Researcher: A glutamine stands on a helix of this target, with a hydrophobic patch to one side and acidic residues to the other. The protein is a bacterial transcriptional regulator of the HxlR family, and the binder is an antibody Fv.

The target sequence: MKKEDSTNSINKEFLHRVCKLNEGLDLISGRWKGIILIYISENINRFSLLKLALSDKITDQTLGRQLKELEKTNLIEKTFIPGFPARVDYNLTAAGAALLPILVTLDQWAEDHYPEKNDEKS

The starting design: VH: QVQLVQSGAEVKKPGSSVKVSCKASGGTSLVGRFSWVRQAPGQGLEYLGYIAPIADIARYNQKFKGRVTITADKSTSTAYMELSSLRSEDTAVYYCARDASFLRGSGPFAYWGQGTMVTVSS VL: DVVMTQSPLSLPVTLGQPASISCRSSQSLVDRYGNNWLYWFQQRPGQSPRRLIYKASNLDSGVPDRFSGSGSGTDFTLKISRVEAEDVGVYYCMQALQNPPTFGQGTKLEIK

Predicted starting complex, target first:
């Protein structure tokens, strides 16, 4: 008997398997989520402050979407500060704060293994 | 304003070790790095290494291979630099410095400590 | 290591006159995104260094606008439009593109 449903069965099993590594990577996917978490940890924690820090690199629509996704996944939370005008501060949740060492380690890993090369072209 | 306050001057014998502390206050970034730089009398500036305290990762200038150890205490926002096997040429003012932010928007060495004189003499 | 060469090493200037300090690196300081990783520091007598300019041309907060930085690649310049008595000290350039960060020898600015 040859291996049954070899390719199809293996693909289904892999696709059905919830892997915490893949779950974690999905939660911080793209170029913005890791950076936003770091900024919030540094008290750049309102939409206007984040927009200023990211300036011409991100649209208001994209930043708004990134913040909503981070809130939906419980990595950040809002604090409504009453007043005139009212404002929203973002804060890291316990889960979001626990990502900080991981993000800094990833940055260091990239720096160690992918340094800027000597660039004869410039 | 971020302030960096270093431990006091030290006089050491050749072959011994010195440990200099640097305490950060005034809105310190949780994810930020402490860097160490020295200046021999009448000389220029020389980089020693850094620590990223949240990840407990240190990196060193290879010139000091095995003689420099940089550590940190996150709870007190304090970094330490230990230099072992001291020689007379290690006589210098030792400075700590910090980035303005982890993402290195403006880059390294935005804030400096007052310096710690270490004199190595027999 | 990237070698940073400053010129001049000694710079006597008359109060109110301009000053210019050159910094040359042994390698390009431009990253793949176009940023120049060149920094300028001032060290007044008896004091710690103070960062003046980051990424070649950006003035740090609280630094007087008579200071400016320019250049790209391997050649950089710090300019002071009108030298004041408080500008006396040693000026260092530094690269932070390649590890380890490395400094120029320093330029001592003095009032004639």
């Amino acid at each position: 008997m040859k291996k049954e449903d070899s390719t199809n069965s293996i693909n289904k099993e892999f696709l059905h398997r919830v892997c915490k590594l893949n779950e974690g990577l999905d939660l911080i996917s793209g170029r913005w989520k890791g950076i936003i978490l770091i900024y919030i940890s540094e008290n750049i924690n309102r939409f206007s402050l984040l927009k200023l820090a990211l300036s011409d690199k991100i649209t208001d629509q994209t930043l708004g979407r990134q913040l909503k996704e981070l809130e939906k996944t419980n990595l950040i939370e809002k604090t409504f500060i009453p007043g005139f005008p009212a404002r929203v501060d973002y804060n890291l949740t316990a889960a979001g704060a626990a990502l900080l060492p991981i993000l800094v380690t990833l940055d260091q890993w990239a720096e160690d293994h992918y340094p800027e090369k000597n660039d004869e072209k410039s | 304003q971020v302030q960096l306050v270093q431990s006091g001057a030290e006089v050491k014998k050749p072959g011994s070790s010195v440990k200099v502390s640097c305490k950060a206050s005034g809105g310190t970034s949780l994810v930020g790095r402490f860097s160490w730089v020295r200046q021999a009398p009448g000389q220029g500036l020389e980089y020693l290494g850094y620590i990223a305290p949240i990840a407990d990762i240190a990196r060193y200038n290879q010139k000091f291979k095995g003689r420099v150890t940089i550590t940190a205490d996150k709870s007190t926002s304090t970094a330490y630099m230990e230099l072992s096997s001291l020689r007379s040429e290690d006589t210098a003012v030792y400075y700590c410095a910090r980035d303005a932010s982890f993402l290195r928007g403006s880059g390294p060495f935005a804030y400096w400590g007052q310096g710690t004189m270490v004199t190595v003499s027999s | 290591d990237v070698v940073m060469t400053q010129s001049p090493l000694s710079l006597p200037v008359t109060l109110g006159q301009p000053a210019s300090i050159s910094c040359r690196s042994s390698q390009s300081l431009v990253d793949r995104y176009g940023n120049n990783w060149l920094y300028w520091f001032q060290q007044r007598p008896g004091q710690s260094p103070r960062r003046l300019i980051y990424k070649a041309s950006n003035l740090d907060s609280g630094v007087p606008d008579r200071f400016s930085g320019s250049g790209s690649g391997t050649d950089f310049t710090l300019k002071i439009s009108r030298v004041e008595a408080e500008d006396v000290g040693v000026y260092y350039c530094m690269q932070a593109l390649q590890n380890p960060p490395t400094f120029g020898q320093g330029t001592k600015l003095e009032i004639k």

Modeller: That glutamine is Q108. Binder residues carry HC or LC for heavy or light chain, numbered sequentially along each, and unprefixed residues are the target's. All structures and binding effects here are computed, and none has been checked by experiment.

Researcher: The first mutant pairs HC G107->A with LC N99->K. The CDR-H3 glycine has no stable target contact, and the CDR-L3 asparagine only grazes E111. What happens?

Modeller: Predicted affinity rises, and both substitutions enter the running best. HC A107 stays off the target, while LC K99 lies against E111 and forms a salt bridge. Elsewhere, HC S101 gains a hydrogen bond to E42, LC S28 replaces LC Q27 at N118, and LC R32 loses its bridge to E116. A positive charge beside an acidic surface is a plausible cause, but the pair shares the credit.

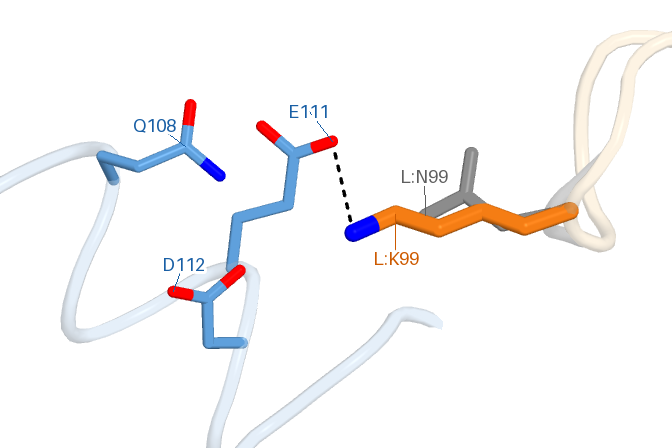
LC N99->K near target Q108, E111 and D112, with the old side chain gray, the new one orange and target residues blue. These views use one predicted model apiece and draw its polar contacts as dashes; the text follows the consensus of the predictions, so the two can differ.

Researcher: In CDR-H1, HC R33 hydrogen-bonds to Q108 and forms a salt bridge with E111. What about HC R33->P?

Modeller: Computed binding goes down sharply, so the arginine stays. Proline makes neither contact, and nearby HC S29 and HC V31 lose some of theirs, although LC R32 regains E116. Losing a long, charged hydrogen-bond donor probably hurts, and proline may also distort the loop.

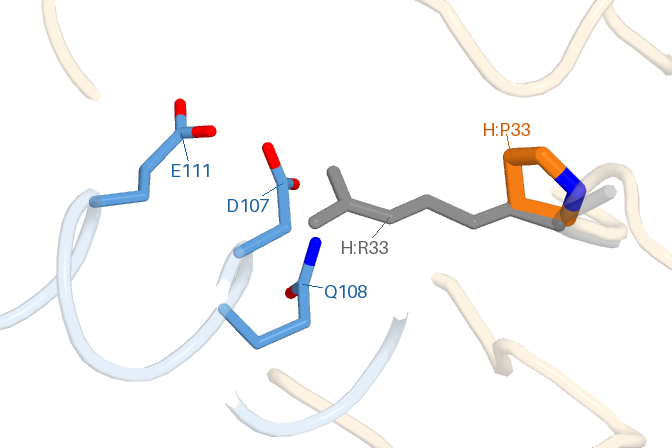
HC R33->P with target D107, Q108 and E111.

Researcher: HC L103, in CDR-H3, currently rests against I35 and Y39. How does HC L103->F fare?

Modeller: It is predicted to strengthen binding and joins the running best. Phenylalanine reaches I38 as well as I35 and Y39, though the bond from HC S101 to E42 goes. The broad ring seems to cover this hydrophobic helix face more fully.

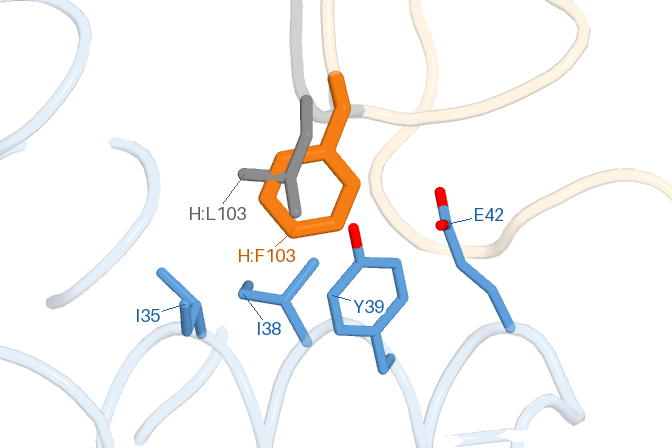
HC L103->F with target I35, I38, Y39 and E42.

Researcher: And HC G32->A, where the CDR-H1 glycine has no lasting contact with the target?

Modeller: Computed binding goes up, and the alanine is carried forward. It makes no lasting contact either, but HC Y50 now nestles against Q108. Alanine allows fewer backbone conformations than glycine, so it may steady the loop, an inference the contacts alone cannot confirm.

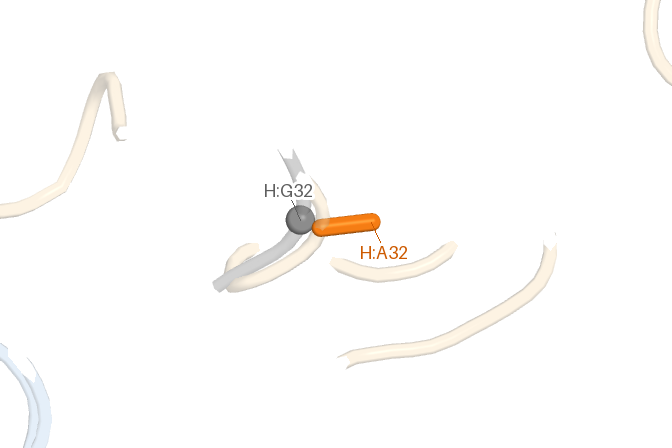
HC G32->A, with no target residue near enough to draw.

Researcher: Next come HC Y50->S and LC Q98->R together. The CDR-H2 tyrosine leans on Q108 and hydrogen-bonds to it, while the CDR-L3 glutamine brushes E116, K117 and N118.

Modeller: Predicted affinity falls, and neither is kept. HC S50 loses Q108. LC R98 bonds to the backbone of E116 and lies against N118, but LC S28 lets go of N118 and LC V30 loses a backbone bond to D119. Either the missing tyrosine or the rearranged light chain could be responsible.

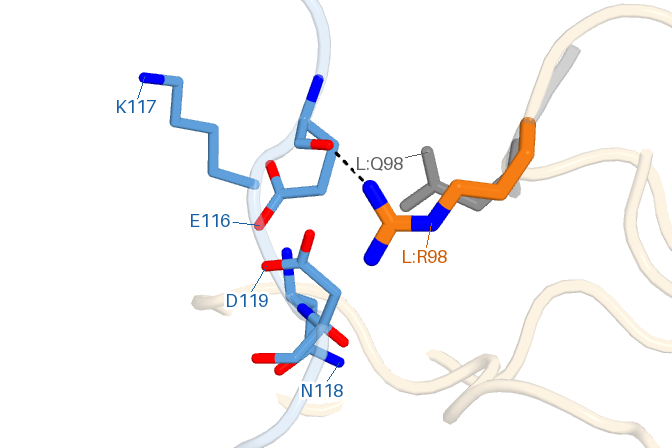
LC Q98->R with target E116, K117, N118 and D119.

Researcher: LC D31, in CDR-L1, presses against E116, putting negative charges close together. What does LC D31->N do?

Modeller: Computed binding is about the same, and the running best keeps its aspartate. The asparagine only skims the target loop from E116 to D119. Any relief from repulsion may be offset by looser packing.

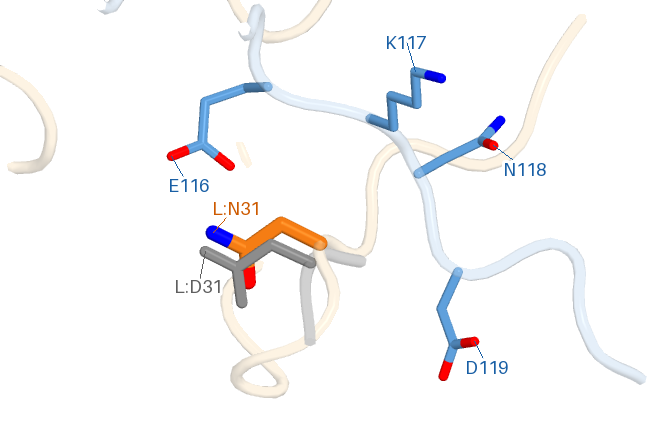
LC D31->N with target E116, K117, N118 and D119.

Researcher: HC A55, in CDR-H2, sits against V104. What follows from HC A55->L?

Modeller: That is predicted to weaken binding, so alanine remains. Leucine touches P101 and T105 as well as V104, but packing is lost between HC I57 and T105, HC Y50 and Q108, and HC S29 and E42. The added bulk probably wins its own contacts by displacing others.

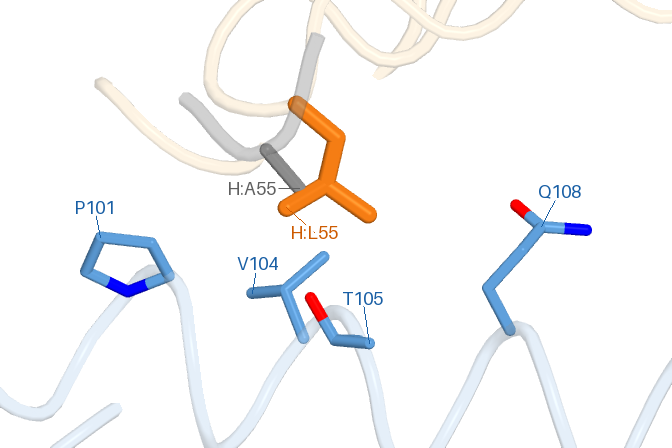
HC A55->L with target P101, V104, T105 and Q108.

Researcher: How about LC R32->K? In the running best, this CDR-L1 arginine makes only glancing contact with E116, K117 and D119.

Modeller: Predicted affinity holds roughly level, and the substitution is not adopted. Lysine is similarly loose against K117 and D119. With the charge preserved and little contact at stake, there is presumably little to change.

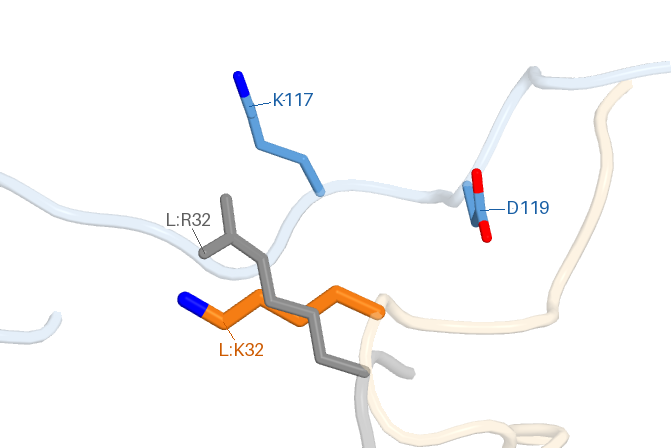
LC R32->K with target K117 and D119.

Researcher: HC F103->L restores the original residue where the ring now covers I35, I38 and Y39. What is the result in this background?

Modeller: Computed binding goes down, and phenylalanine stays. Leucine holds on to Y39 alone. This agrees with the forward substitution and supports the idea that wider coverage of the patch matters.

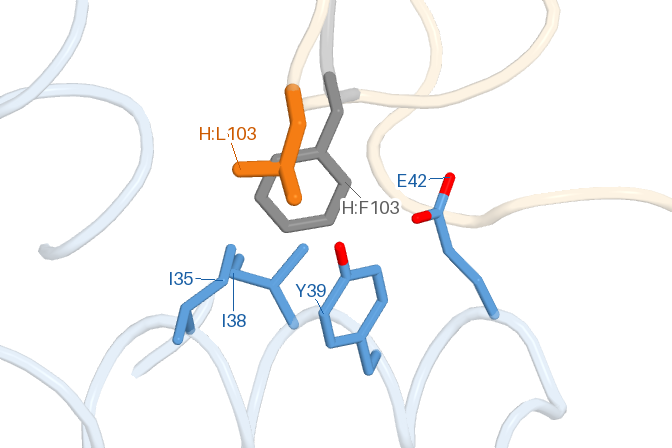
HC F103->L with target I35, I38, Y39 and E42.

Researcher: Another mutant combines HC Y50->L and HC F102->T. The tyrosine engages Q108, and the CDR-H3 phenylalanine lies against I38, V104 and D107 while its backbone bonds to E42.

Modeller: Predicted affinity falls steeply, leaving the running best unchanged. HC L50 scarcely reaches Q108, and HC T102 only grazes E42. HC R33 also loses its bond to Q108, and LC K99 its bridge to E111. Removing both rings probably hollows out the interface, though the cost cannot be divided between them.

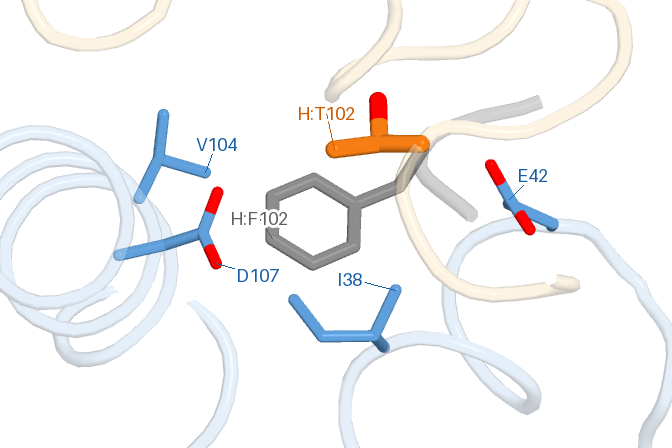
HC F102->T with target I38, E42, V104 and D107.

Researcher: What if HC F103->L comes with LC K99->N? The ring contacts I35, I38 and Y39, and the lysine now forms salt bridges with both E111 and D112.

Modeller: The pair is predicted to weaken binding and is dropped. Leucine hardly meets Y39, and asparagine offers a hydrogen bond to E111 in place of the bridges. Since the leucine is unfavorable by itself, this does not establish what the lysine contributes.

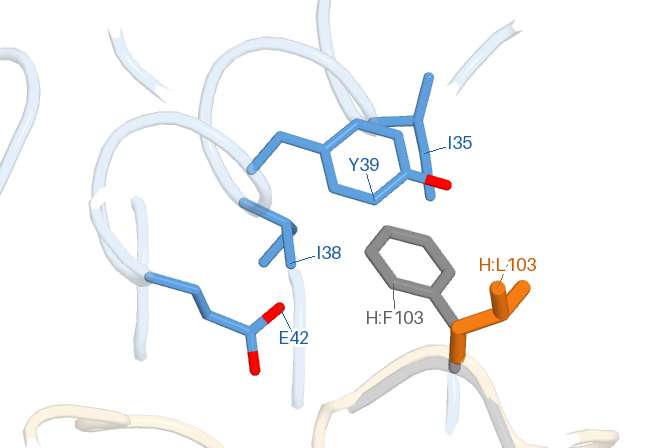
HC F103->L in the double mutant, with target I35, I38, Y39 and E42.

Researcher: And HC A32->G with LC K99->S? The alanine has no regular target partner, whereas the lysine pairs with E111 and D112.

Modeller: Predicted affinity falls, so the running best stands. Neither new residue holds a contact with the target. Lost charge pairing may matter, but the mutant also undoes the favorable alanine, which could account for the decline.

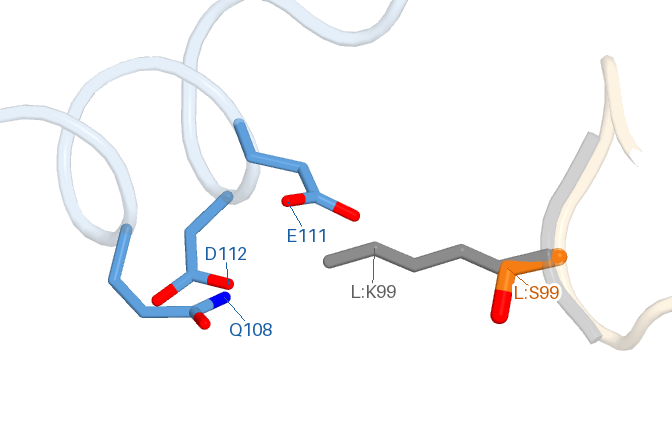
LC K99->S with target Q108, E111 and D112.

Researcher: Now take HC A55->Y with LC D31->E. The alanine touches V104, and the aspartate lies against the like-charged E116.

Modeller: Computed binding goes down a long way, and both are discarded. HC Y55 contacts V104, T105 and Q108, while HC V31 loses I38 and L100, and HC I57 loses T105. LC E31 keeps the same uneasy contact with E116. Crowding by the tyrosine would fit the leucine result at that position, but the glutamate may contribute too.

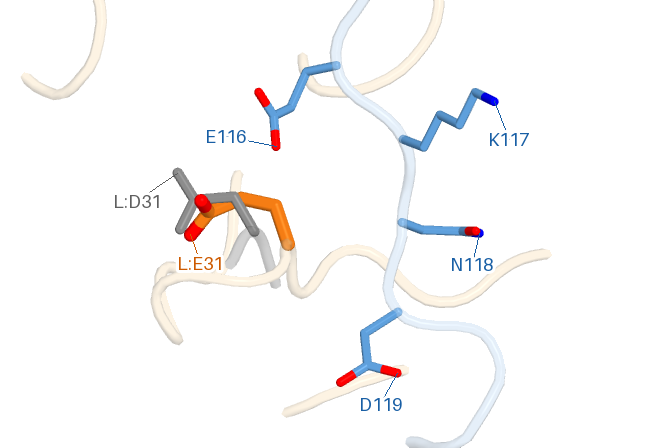
LC D31->E with target E116, K117, N118 and D119.

Researcher: What does HC Y50->S do alone, given the tyrosine's packing and hydrogen bond at Q108?

Modeller: It is predicted to weaken binding, so tyrosine is retained. Serine has no stable target contact, and HC R33 loses its own bond to Q108. That bond also disappears in the mutant containing HC L50, suggesting that the tyrosine helps position Q108 for the arginine.

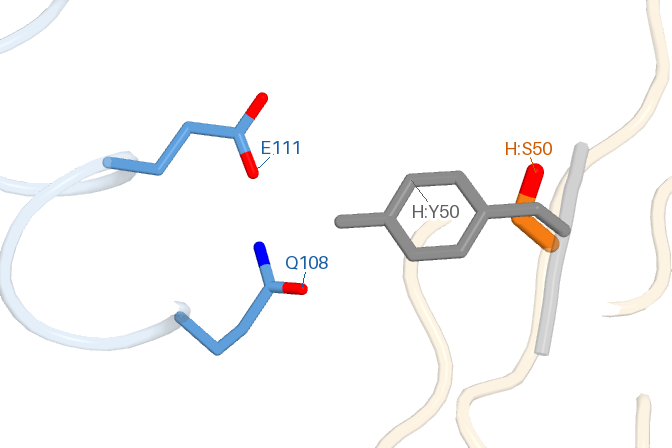
HC Y50->S with target Q108 and E111.

Researcher: HC G27->N changes another CDR-H1 glycine with no persistent target contact. How does it compare?

Modeller: Computed binding hardly moves, and the glycine stays. Asparagine finds no partner on the target either, probably because the position lies outside the contact surface.

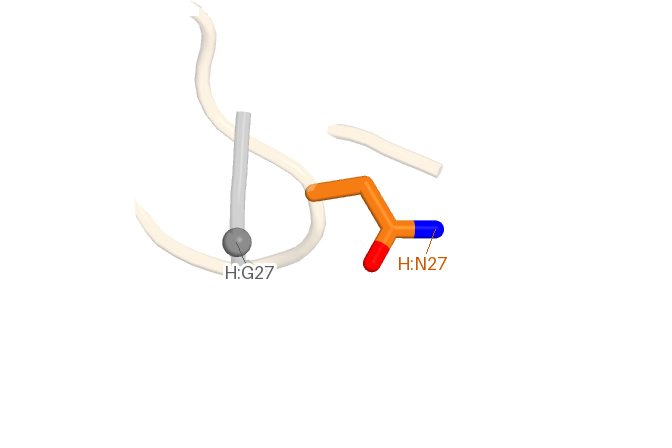
HC G27->N, with no target residue near enough to draw.

Researcher: What about HC R33->N with HC I57->P? The arginine engages Q108 and E111, and the CDR-H2 isoleucine rests on T105 and Q108.

Modeller: Predicted affinity falls greatly, and neither is carried forward. Both new residues lose touch with the target, and HC Y50 comes away from Q108 as well. The network around that glutamine appears to unravel, although the blame cannot go to one substitution.

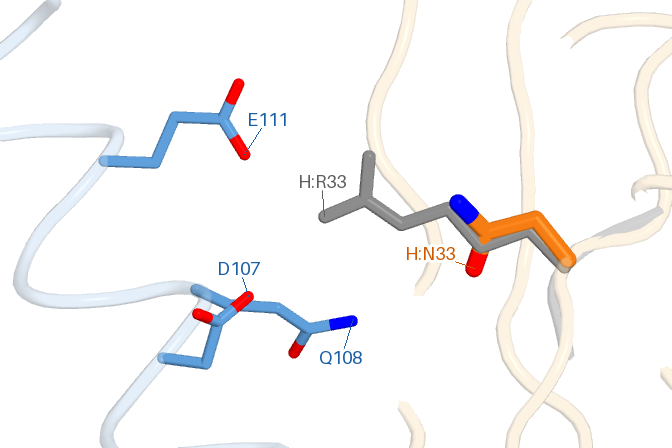
HC R33->N with target D107, Q108 and E111.

Researcher: Which design is best overall?

Modeller: The one carrying HC G32->A, HC L103->F, HC G107->A and LC N99->K. Its predicted affinity is far above that of the start, and its interface is modelled with confidence.

Its sequence: VH: QVQLVQSGAEVKKPGSSVKVSCKASGGTSLVARFSWVRQAPGQGLEYLGYIAPIADIARYNQKFKGRVTITADKSTSTAYMELSSLRSEDTAVYYCARDASFFRGSAPFAYWGQGTMVTVSS VL: DVVMTQSPLSLPVTLGQPASISCRSSQSLVDRYGNNWLYWFQQRPGQSPRRLIYKASNLDSGVPDRFSGSGSGTDFTLKISRVEAEDVGVYYCMQALQKPPTFGQGTKLEIK

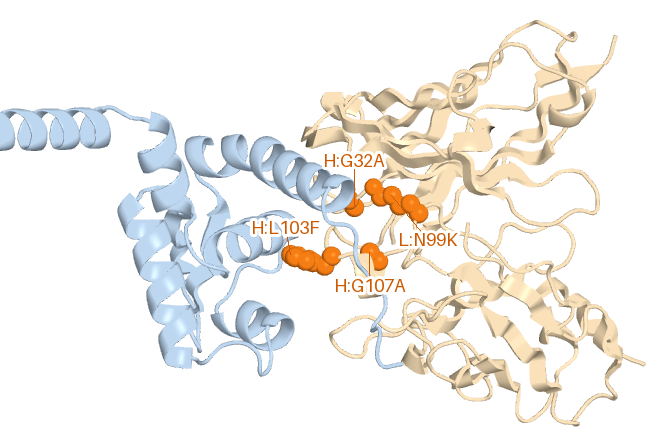
The whole final complex, with the target pale blue, the binder pale orange and side chains that differ from the start as orange spheres.

Researcher: So what does this target want from a binder?

Modeller: The predictions favor surrounding Q108 with long hydrogen-bonding side chains, HC R33 and HC Y50, with HC I57 packed alongside. On the hydrophobic patch, they favor an aromatic ring at HC F103 across I35, I38 and Y39. HC F102 and HC V31 span I38 and V104, and HC I54 covers L100, P101 and V104, though no mutant isolates these binder residues.

Positive side chains at HC R33, HC R59, HC R104 and LC K99 complement the acidic E111 and D112, with the clearest evidence for HC R33. Small residues have a place too: HC A32 is preferred to glycine, and HC A55 fits closely against V104. The single light-chain substitutions facing the loop from E116 to D119 make little predicted difference.

The predictions argue against adding bulk at HC A55, shrinking the interface aromatics, or replacing HC R33 with a residue that cannot reach Q108 and E111.